The target is a ricin B lectin domain-containing protein from Mycena.

Target sequence: MTAIPTDGTAYVMQDGRTTRCVTLGASPATNYAKIGMEVCVAGSTSQQWKAVSTNADGIHFAFASVAAPSTYLSYVSAEIPNSGGQASLYQQSMGHPEPLEFLLQPAPTANMSILYFSNGPGGVLTANTPDTAANPSQPSPLMMEIVTIDSFTFAYTEPSQFWGFTPVA

Starting nanobody, numbered sequentially along the chain: QVQLQESGGGLVQPGGSLRLSCAASGSISRFNFMGWYRQVPGKERELVATILHERYTLFADSARGRFTISRGNAKNTVYLQMNNLKPEDTAVYYCWSKNPADPDDETWGQGTQVTVSS

Nothing here is measured: every structure and every effect on binding is a model's prediction.

The first variant is R30K. In CDR1 of the binder, Arg30 forms a salt bridge with the target's Asp57. Computationally, the binder carrying R30K binds far more favorably than the starting design and becomes the baseline. Lys30 hydrogen-bonds to the backbone of Asp57 and rests against Ile59. The binder's Leu52 gains the target's Gln105 and Tyr116, and its Tyr56 gains Leu103, while its Phe31 gives up Ile59, Leu103 and a backbone hydrogen bond to Gln105. The smaller lysine may let CDR2 settle more closely against the target.

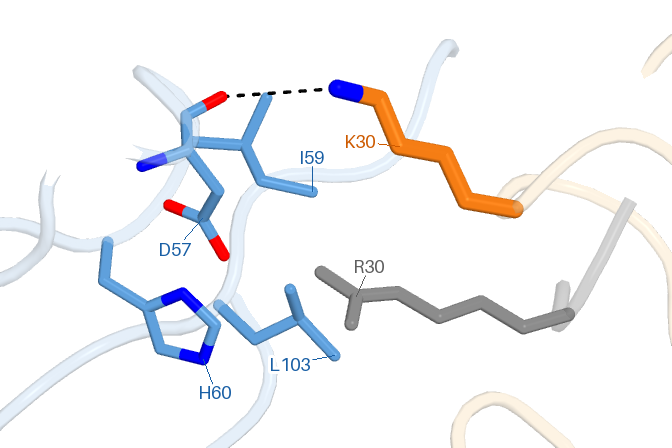
R30K, with the old side chain in gray, the new one in orange and the target's Asp57, Ile59, His60 and Leu103 in blue. The close-ups each come from a single predicted structure, whose polar contacts are dashed; the text counts only contacts that most of the models share.

K98R+A101L alters CDR3, where Lys98 lies against the target's Phe154 and Ala101 nestles among Pro106, Ala107, Pro108 and Tyr156. The predicted outcome is a large loss of affinity, so the baseline stays. The variant cannot be placed reliably on the target. Leucine may be too bulky for the space around alanine, but neither substitution is tested alone.

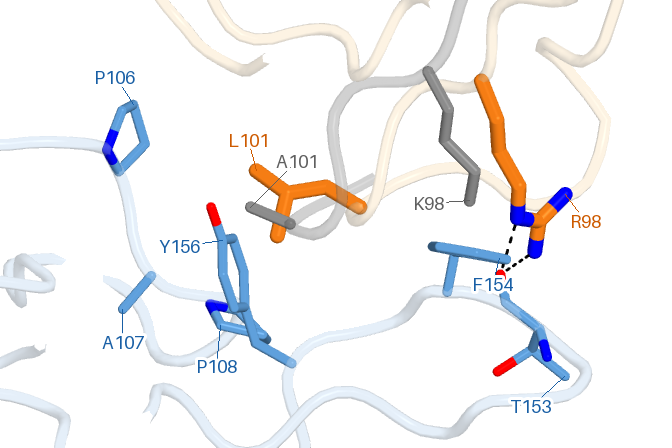
K98R+A101L near the target's Pro106, Ala107, Pro108, Phe154 and Tyr156.

H53Y+Y56S changes CDR2. His53 touches the target's Leu103, while Tyr56 covers Leu103, Tyr116, Phe117 and Ser118 and hydrogen-bonds to the backbone of the last two. There is reason to expect that the pair makes binding much weaker, and it is dropped. No dependable binding geometry emerges. Serine would leave much of that largely hydrophobic patch uncovered, though the larger ring at 53 could also interfere.

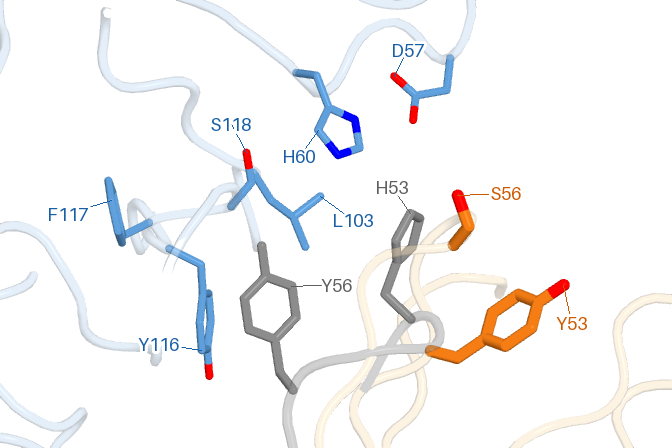
H53Y+Y56S laid onto the baseline pose, by the target's Leu103, Tyr116, Phe117 and Ser118.

Y56F+P100W pairs the same tyrosine with CDR3's Pro100, which sits against the target's Phe154, Ala155 and Tyr156 and shares a backbone-to-backbone hydrogen bond with Tyr156. In the model, this variant binds far less favorably than the baseline and is set aside. Its position on the target is uncertain. Phenylalanine removes only a hydroxyl, whereas tryptophan replaces a compact, rigid residue with a very large one, making P100W the likelier cause.

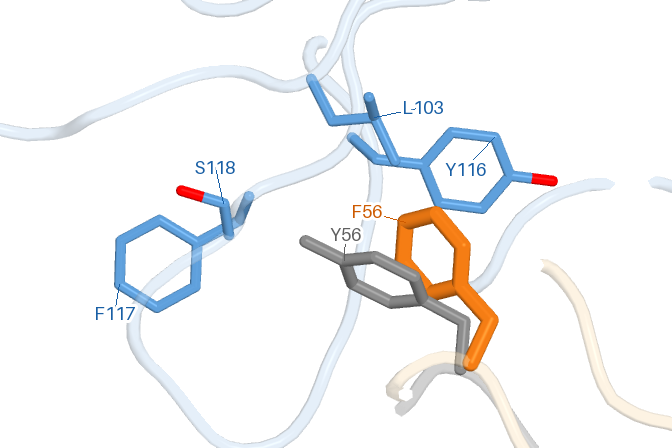
Y56F laid onto the baseline pose, by the target's Leu103, Tyr116, Phe117 and Ser118.

F31S+L52Y+K98Q+P100Y spans all the CDRs. Phe31 contacts the target's Gln105 and Pro106, Leu52 meets Gln105 and Tyr116, and Lys98 and Pro100 share Phe154. The prediction is a steep drop in affinity, leaving the baseline unchanged. No trustworthy complex results, and with so much of the binding surface altered, no single substitution can be blamed.

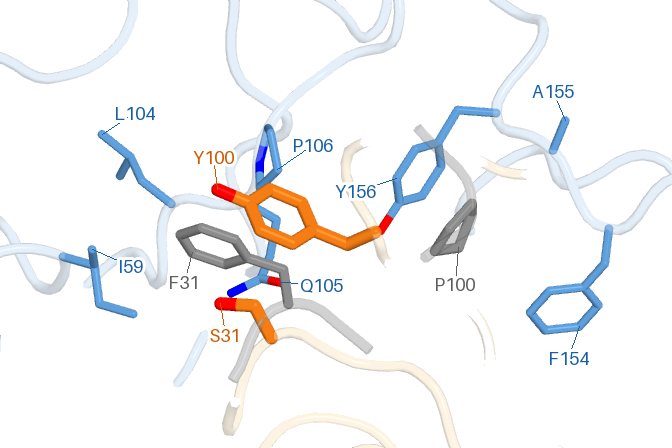
F31S and P100Y laid onto the baseline pose, near the target's Gln105, Pro106, Phe154 and Tyr156.

R55Q replaces a CDR2 arginine that hydrogen-bonds to the backbone of the target's Ser118. Binding is expected to be much weaker, and Arg55 is retained. Gln55 only grazes Ser118, Pro121, Gly122 and Gly123. The binder's Phe31 recovers its hydrogen bond to Gln105, but Lys98 loses Phe154 and Ala101 loses Pro106. Arginine's reach and charged hydrogen-bond donors probably secure this target loop in a way that glutamine cannot.

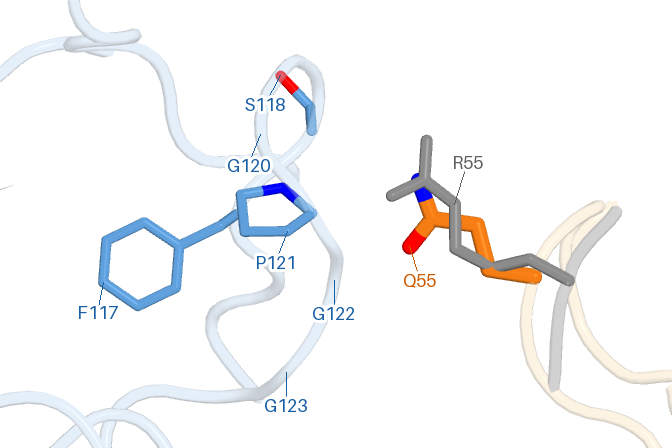
R55Q, with the old binder laid onto the new pose, near the target's Ser118, Pro121, Gly122 and Gly123.

K98Q now appears alone, replacing the lysine that lies along the target's Phe154. Computationally, it compares very unfavorably with the baseline and is not kept. The model finds no convincing placement for it. A long, positively charged side chain can lay its methylene groups against an aromatic ring and interact with the ring's electrons, and the shorter, neutral glutamine may do both poorly.

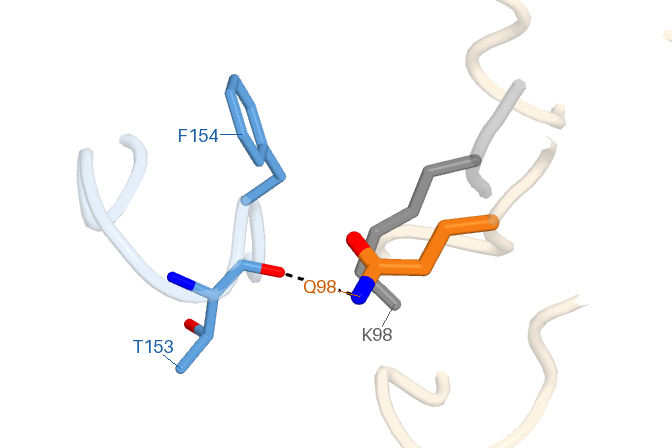
K98Q beside the target's Thr153 and Phe154.

E54D+Y56F returns to CDR2. Glu54 has no persistent contact with the target, while Tyr56 covers the patch around Tyr116 and hydrogen-bonds to the backbone of Phe117 and Ser118. The predicted outcome is a gain of affinity, and this variant becomes the baseline. Asp54 likewise makes no lasting contact. Phe56 still covers Leu103, Tyr116, Phe117 and Ser118 without the hydrogen bonds, suggesting that the ring matters more than the hydroxyl. Either substitution could supply the gain, but the result strengthens the suspicion that P100W caused the earlier loss.

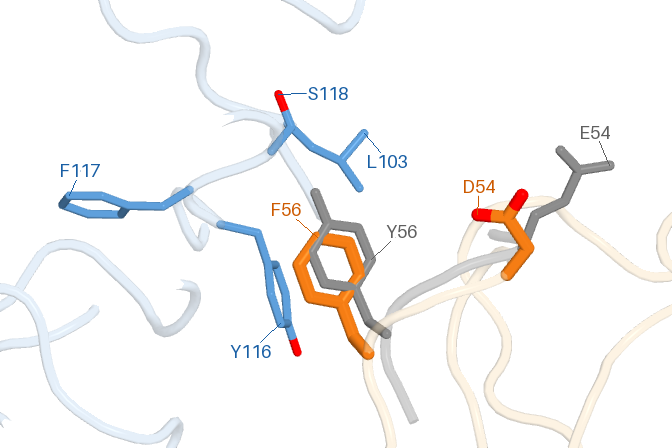
E54D+Y56F, with the target's Leu103, Tyr116, Phe117 and Ser118.

T50Y+P100D changes Thr50 in CDR2 and Pro100 in CDR3, both of which touch the target's Phe154. There is reason to expect far weaker binding, so the baseline holds. The variant has no well-defined docked position. Tyrosine may crowd Phe154, and aspartate would bring a charge to a mostly nonpolar surface, but the two effects cannot be separated.

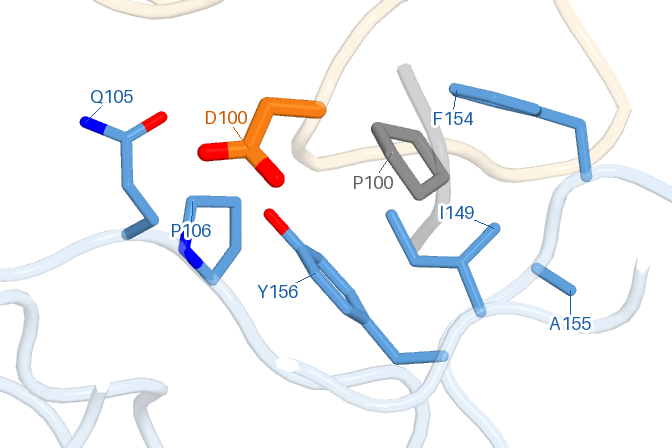
P100D laid onto the baseline pose, near the target's Ile149, Phe154, Ala155 and Tyr156.

In K30V+T50V+L58F+K98R, the original Lys30 rests on the target's Ile59, and Thr50, Leu58 and Lys98 all meet Phe154. As modelled, the variant binds far less favorably than the baseline and is discarded. Val30 has no stable contact, Val50 keeps Phe154, Phe58 spreads over Val147, Ile149 and Phe154, and Arg98 hydrogen-bonds to the backbone of Thr153. The binder's Phe31 regains its bond to Gln105, but Phe33 loses Ile149 and Pro100 loses Phe154 and Ala155. The larger Phe58 may displace its neighbors, so new contacts at one position can come at a cost elsewhere.

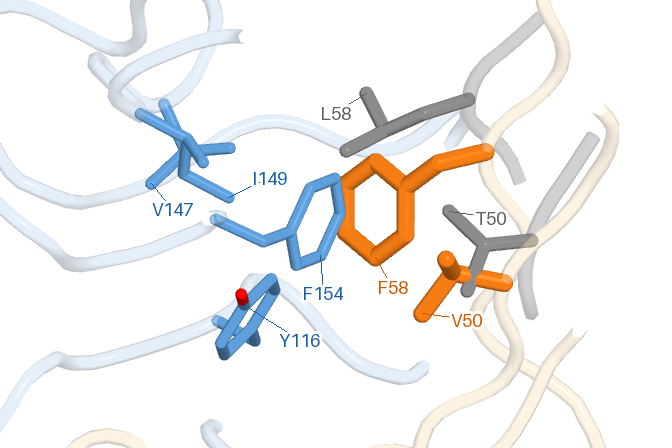
T50V and L58F, with the target's Tyr116, Val147, Ile149 and Phe154.

F31L+L52F+F56I+N99M comes next. Phe31 leans on the target's Pro106, Leu52 and Phe56 share Tyr116, and Asn99 in CDR3 only brushes Pro106. A large loss of affinity is predicted, and none of these is carried forward. The complex is too uncertain to read contacts from. The new residues are all hydrophobic, which suggests that hydrophobicity without the matching shape is not enough.

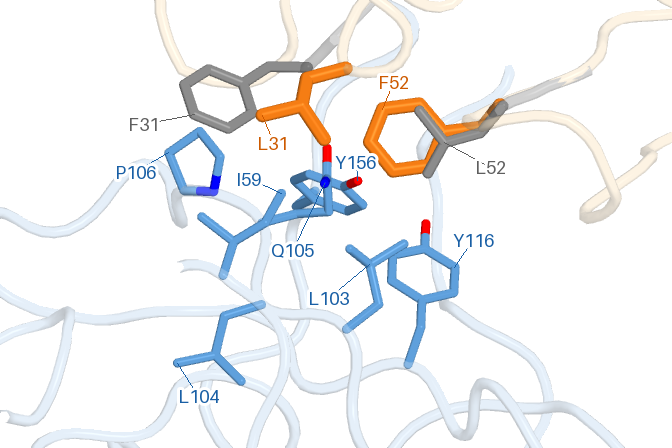
F31L and L52F laid onto the baseline pose, near the target's Leu103, Gln105, Pro106 and Tyr116.

P100V alone replaces the proline that contacts the target's Phe154, Ala155 and Tyr156. It is expected to weaken binding greatly, and proline stays. No reliable pose is found. Valine is nonpolar and similar in size, so the likely loss is proline's ring, which restricts the backbone and may hold CDR3 in position for its hydrogen bond to Tyr156.

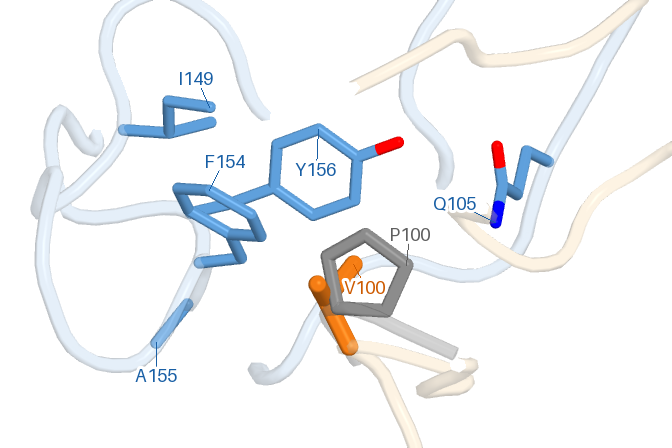
P100V near the target's Ile149, Phe154, Ala155 and Tyr156.

F31L, now by itself, replaces the ring that leans on the target's Pro106. Computationally, this binder fares far worse than the baseline and is left behind. Its placement is unresolved. Aromatic faces stack well against proline rings, and branched leucine probably cannot offer the same flat surface.

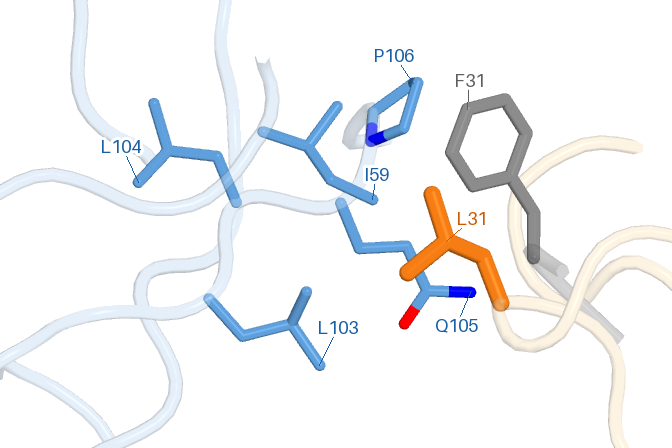
F31L near the target's Ile59, Gln105 and Pro106.

F31H puts a different ring in place of the phenylalanine beside the target's Pro106. The predicted outcome is a large loss of affinity, so the baseline is unchanged. Again the binder cannot be positioned with confidence. Histidine is aromatic but smaller and more polar, suggesting that this site needs a broad, mostly nonpolar face.

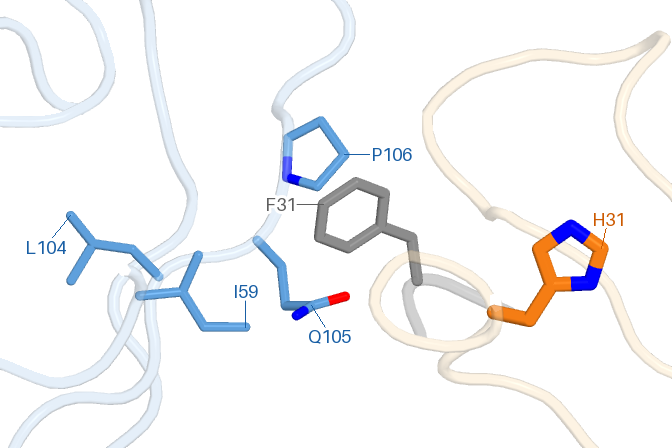
F31H near the target's Ile59, Gln105 and Pro106.

K30I+F31Y+W96F+K98R combines changes in CDR1 and CDR3. Lys30 touches the target's Ile59, Phe31 touches Pro106, and Trp96 and Lys98 both contact Phe154. There is reason to expect stronger binding, and this variant becomes the baseline. Ile30 only skims Ile59 and Gln105, Tyr31 keeps Pro106, and Phe96 and Arg98 keep Phe154, with Arg98 adding a hydrogen bond to the backbone of Thr153.

The binder's framework also engages further: Tyr37 hydrogen-bonds to the backbone of the target's Ser151, Leu47 touches that serine, and Glu44 meets Phe152, although Leu58 in CDR2 leaves Phe154. The smaller ring at 96 may let this target loop approach the framework, but no substitution can be credited alone. K98R is evidently acceptable here, so its partners may explain the earlier losses.

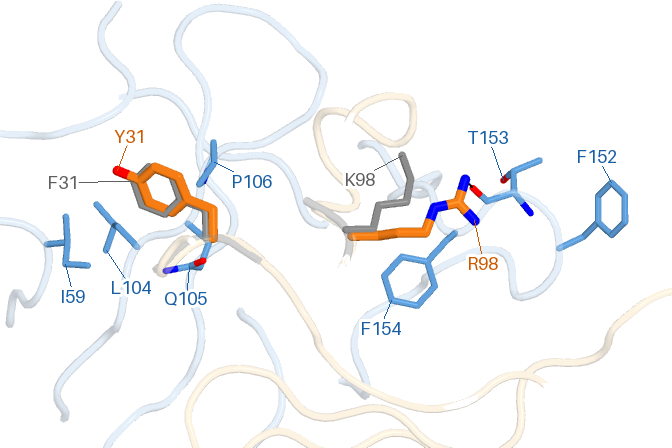
F31Y and K98R, with the target's Pro106, Phe152, Thr153 and Phe154.

Y31L replaces the tyrosine now lying against the target's Pro106. In the model, the variant binds much less favorably than the baseline, and Tyr31 remains. Leu31 still reaches Pro106, but the binder's Ala101 loses contact with it. As with F31L, a broad ring seems to be needed, perhaps also to keep CDR3 seated on the same proline.

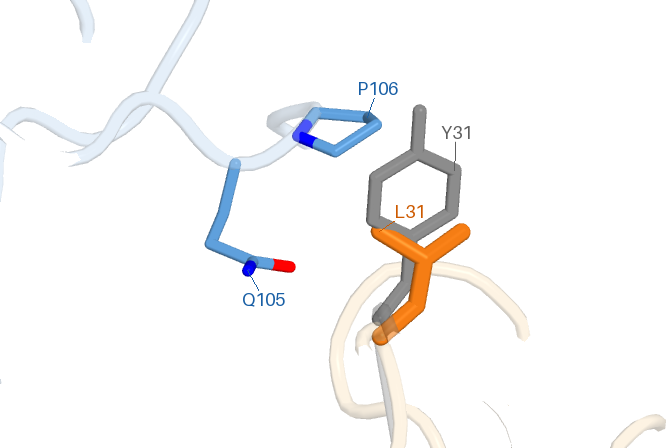
Y31L beside the target's Gln105 and Pro106.

I30V+P100V changes Ile30, in light contact with the target's Ile59 and Gln105, and Pro100, which now touches Ile149 as well as Phe154, Ala155 and Tyr156. The prediction is a large loss of affinity, and the baseline stands. No credible pose is obtained. Since P100V alone had the same predicted effect, losing the proline is probably explanation enough.

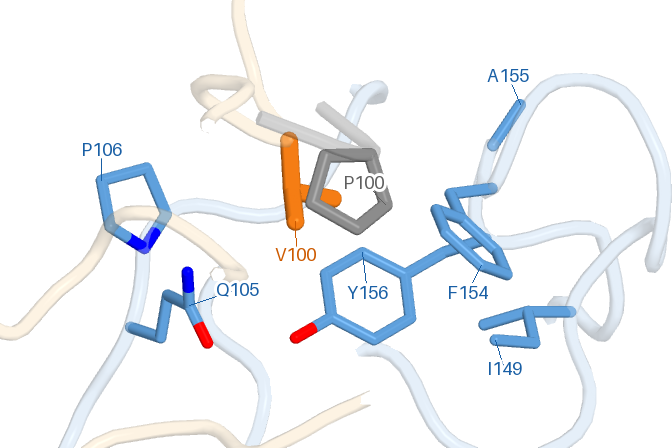
P100V near the target's Gln105, Ile149, Phe154, Ala155 and Tyr156.

The best design overall carries R30I+F31Y+E54D+Y56F+W96F+K98R relative to the start. It is predicted to bind far better than the starting nanobody, with a confidently modelled interface.

Final sequence: QVQLQESGGGLVQPGGSLRLSCAASGSISIYNFMGWYRQVPGKERELVATILHDRFTLFADSARGRFTISRGNAKNTVYLQMNNLKPEDTAVYYCFSRNPADPDDETWGQGTQVTVSS

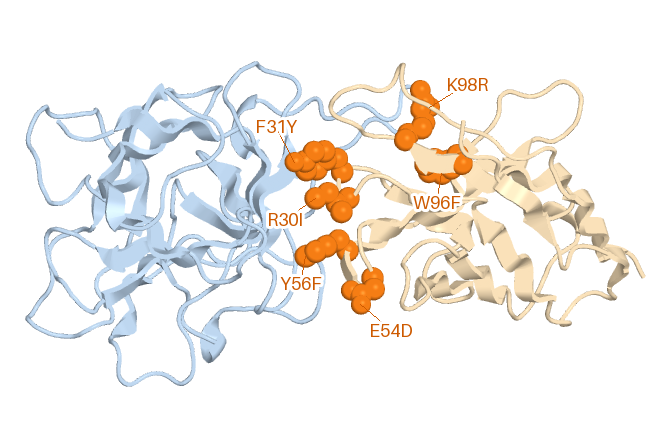
The final complex, with the target in pale blue, the binder in pale orange and side chains that differ from the start as orange spheres.

The predictions favor a binder that surrounds the target's Phe154, using Phe33, Tyr37, Leu47, Thr50, Phe96, Arg98 and Pro100. Position 98 appears to need a long, positively charged side chain, and position 100 a proline, whose backbone pairs with the target's Tyr156. At the target's Pro106, they favor phenylalanine or tyrosine at binder position 31, with the small Ala101 alongside. Over the target's Leu103, Tyr116, Phe117 and Ser118, they favor an aromatic ring at 56, with no need for a hydroxyl, supported by Leu52 and His53 and by Arg55 bonding to the backbone of Ser118 and Gly120. Binder positions 30 and 54 contribute little direct contact in the final model.

The clearest things to avoid, each predicted to be costly on its own, are leucine or histidine at 31, glutamine at 55 or 98, and valine at 100. Larger side chains at 50, 52, 53, 58 and 101, and nonaromatic ones at 56, also appear disfavored, though the evidence for them comes only from combined substitutions.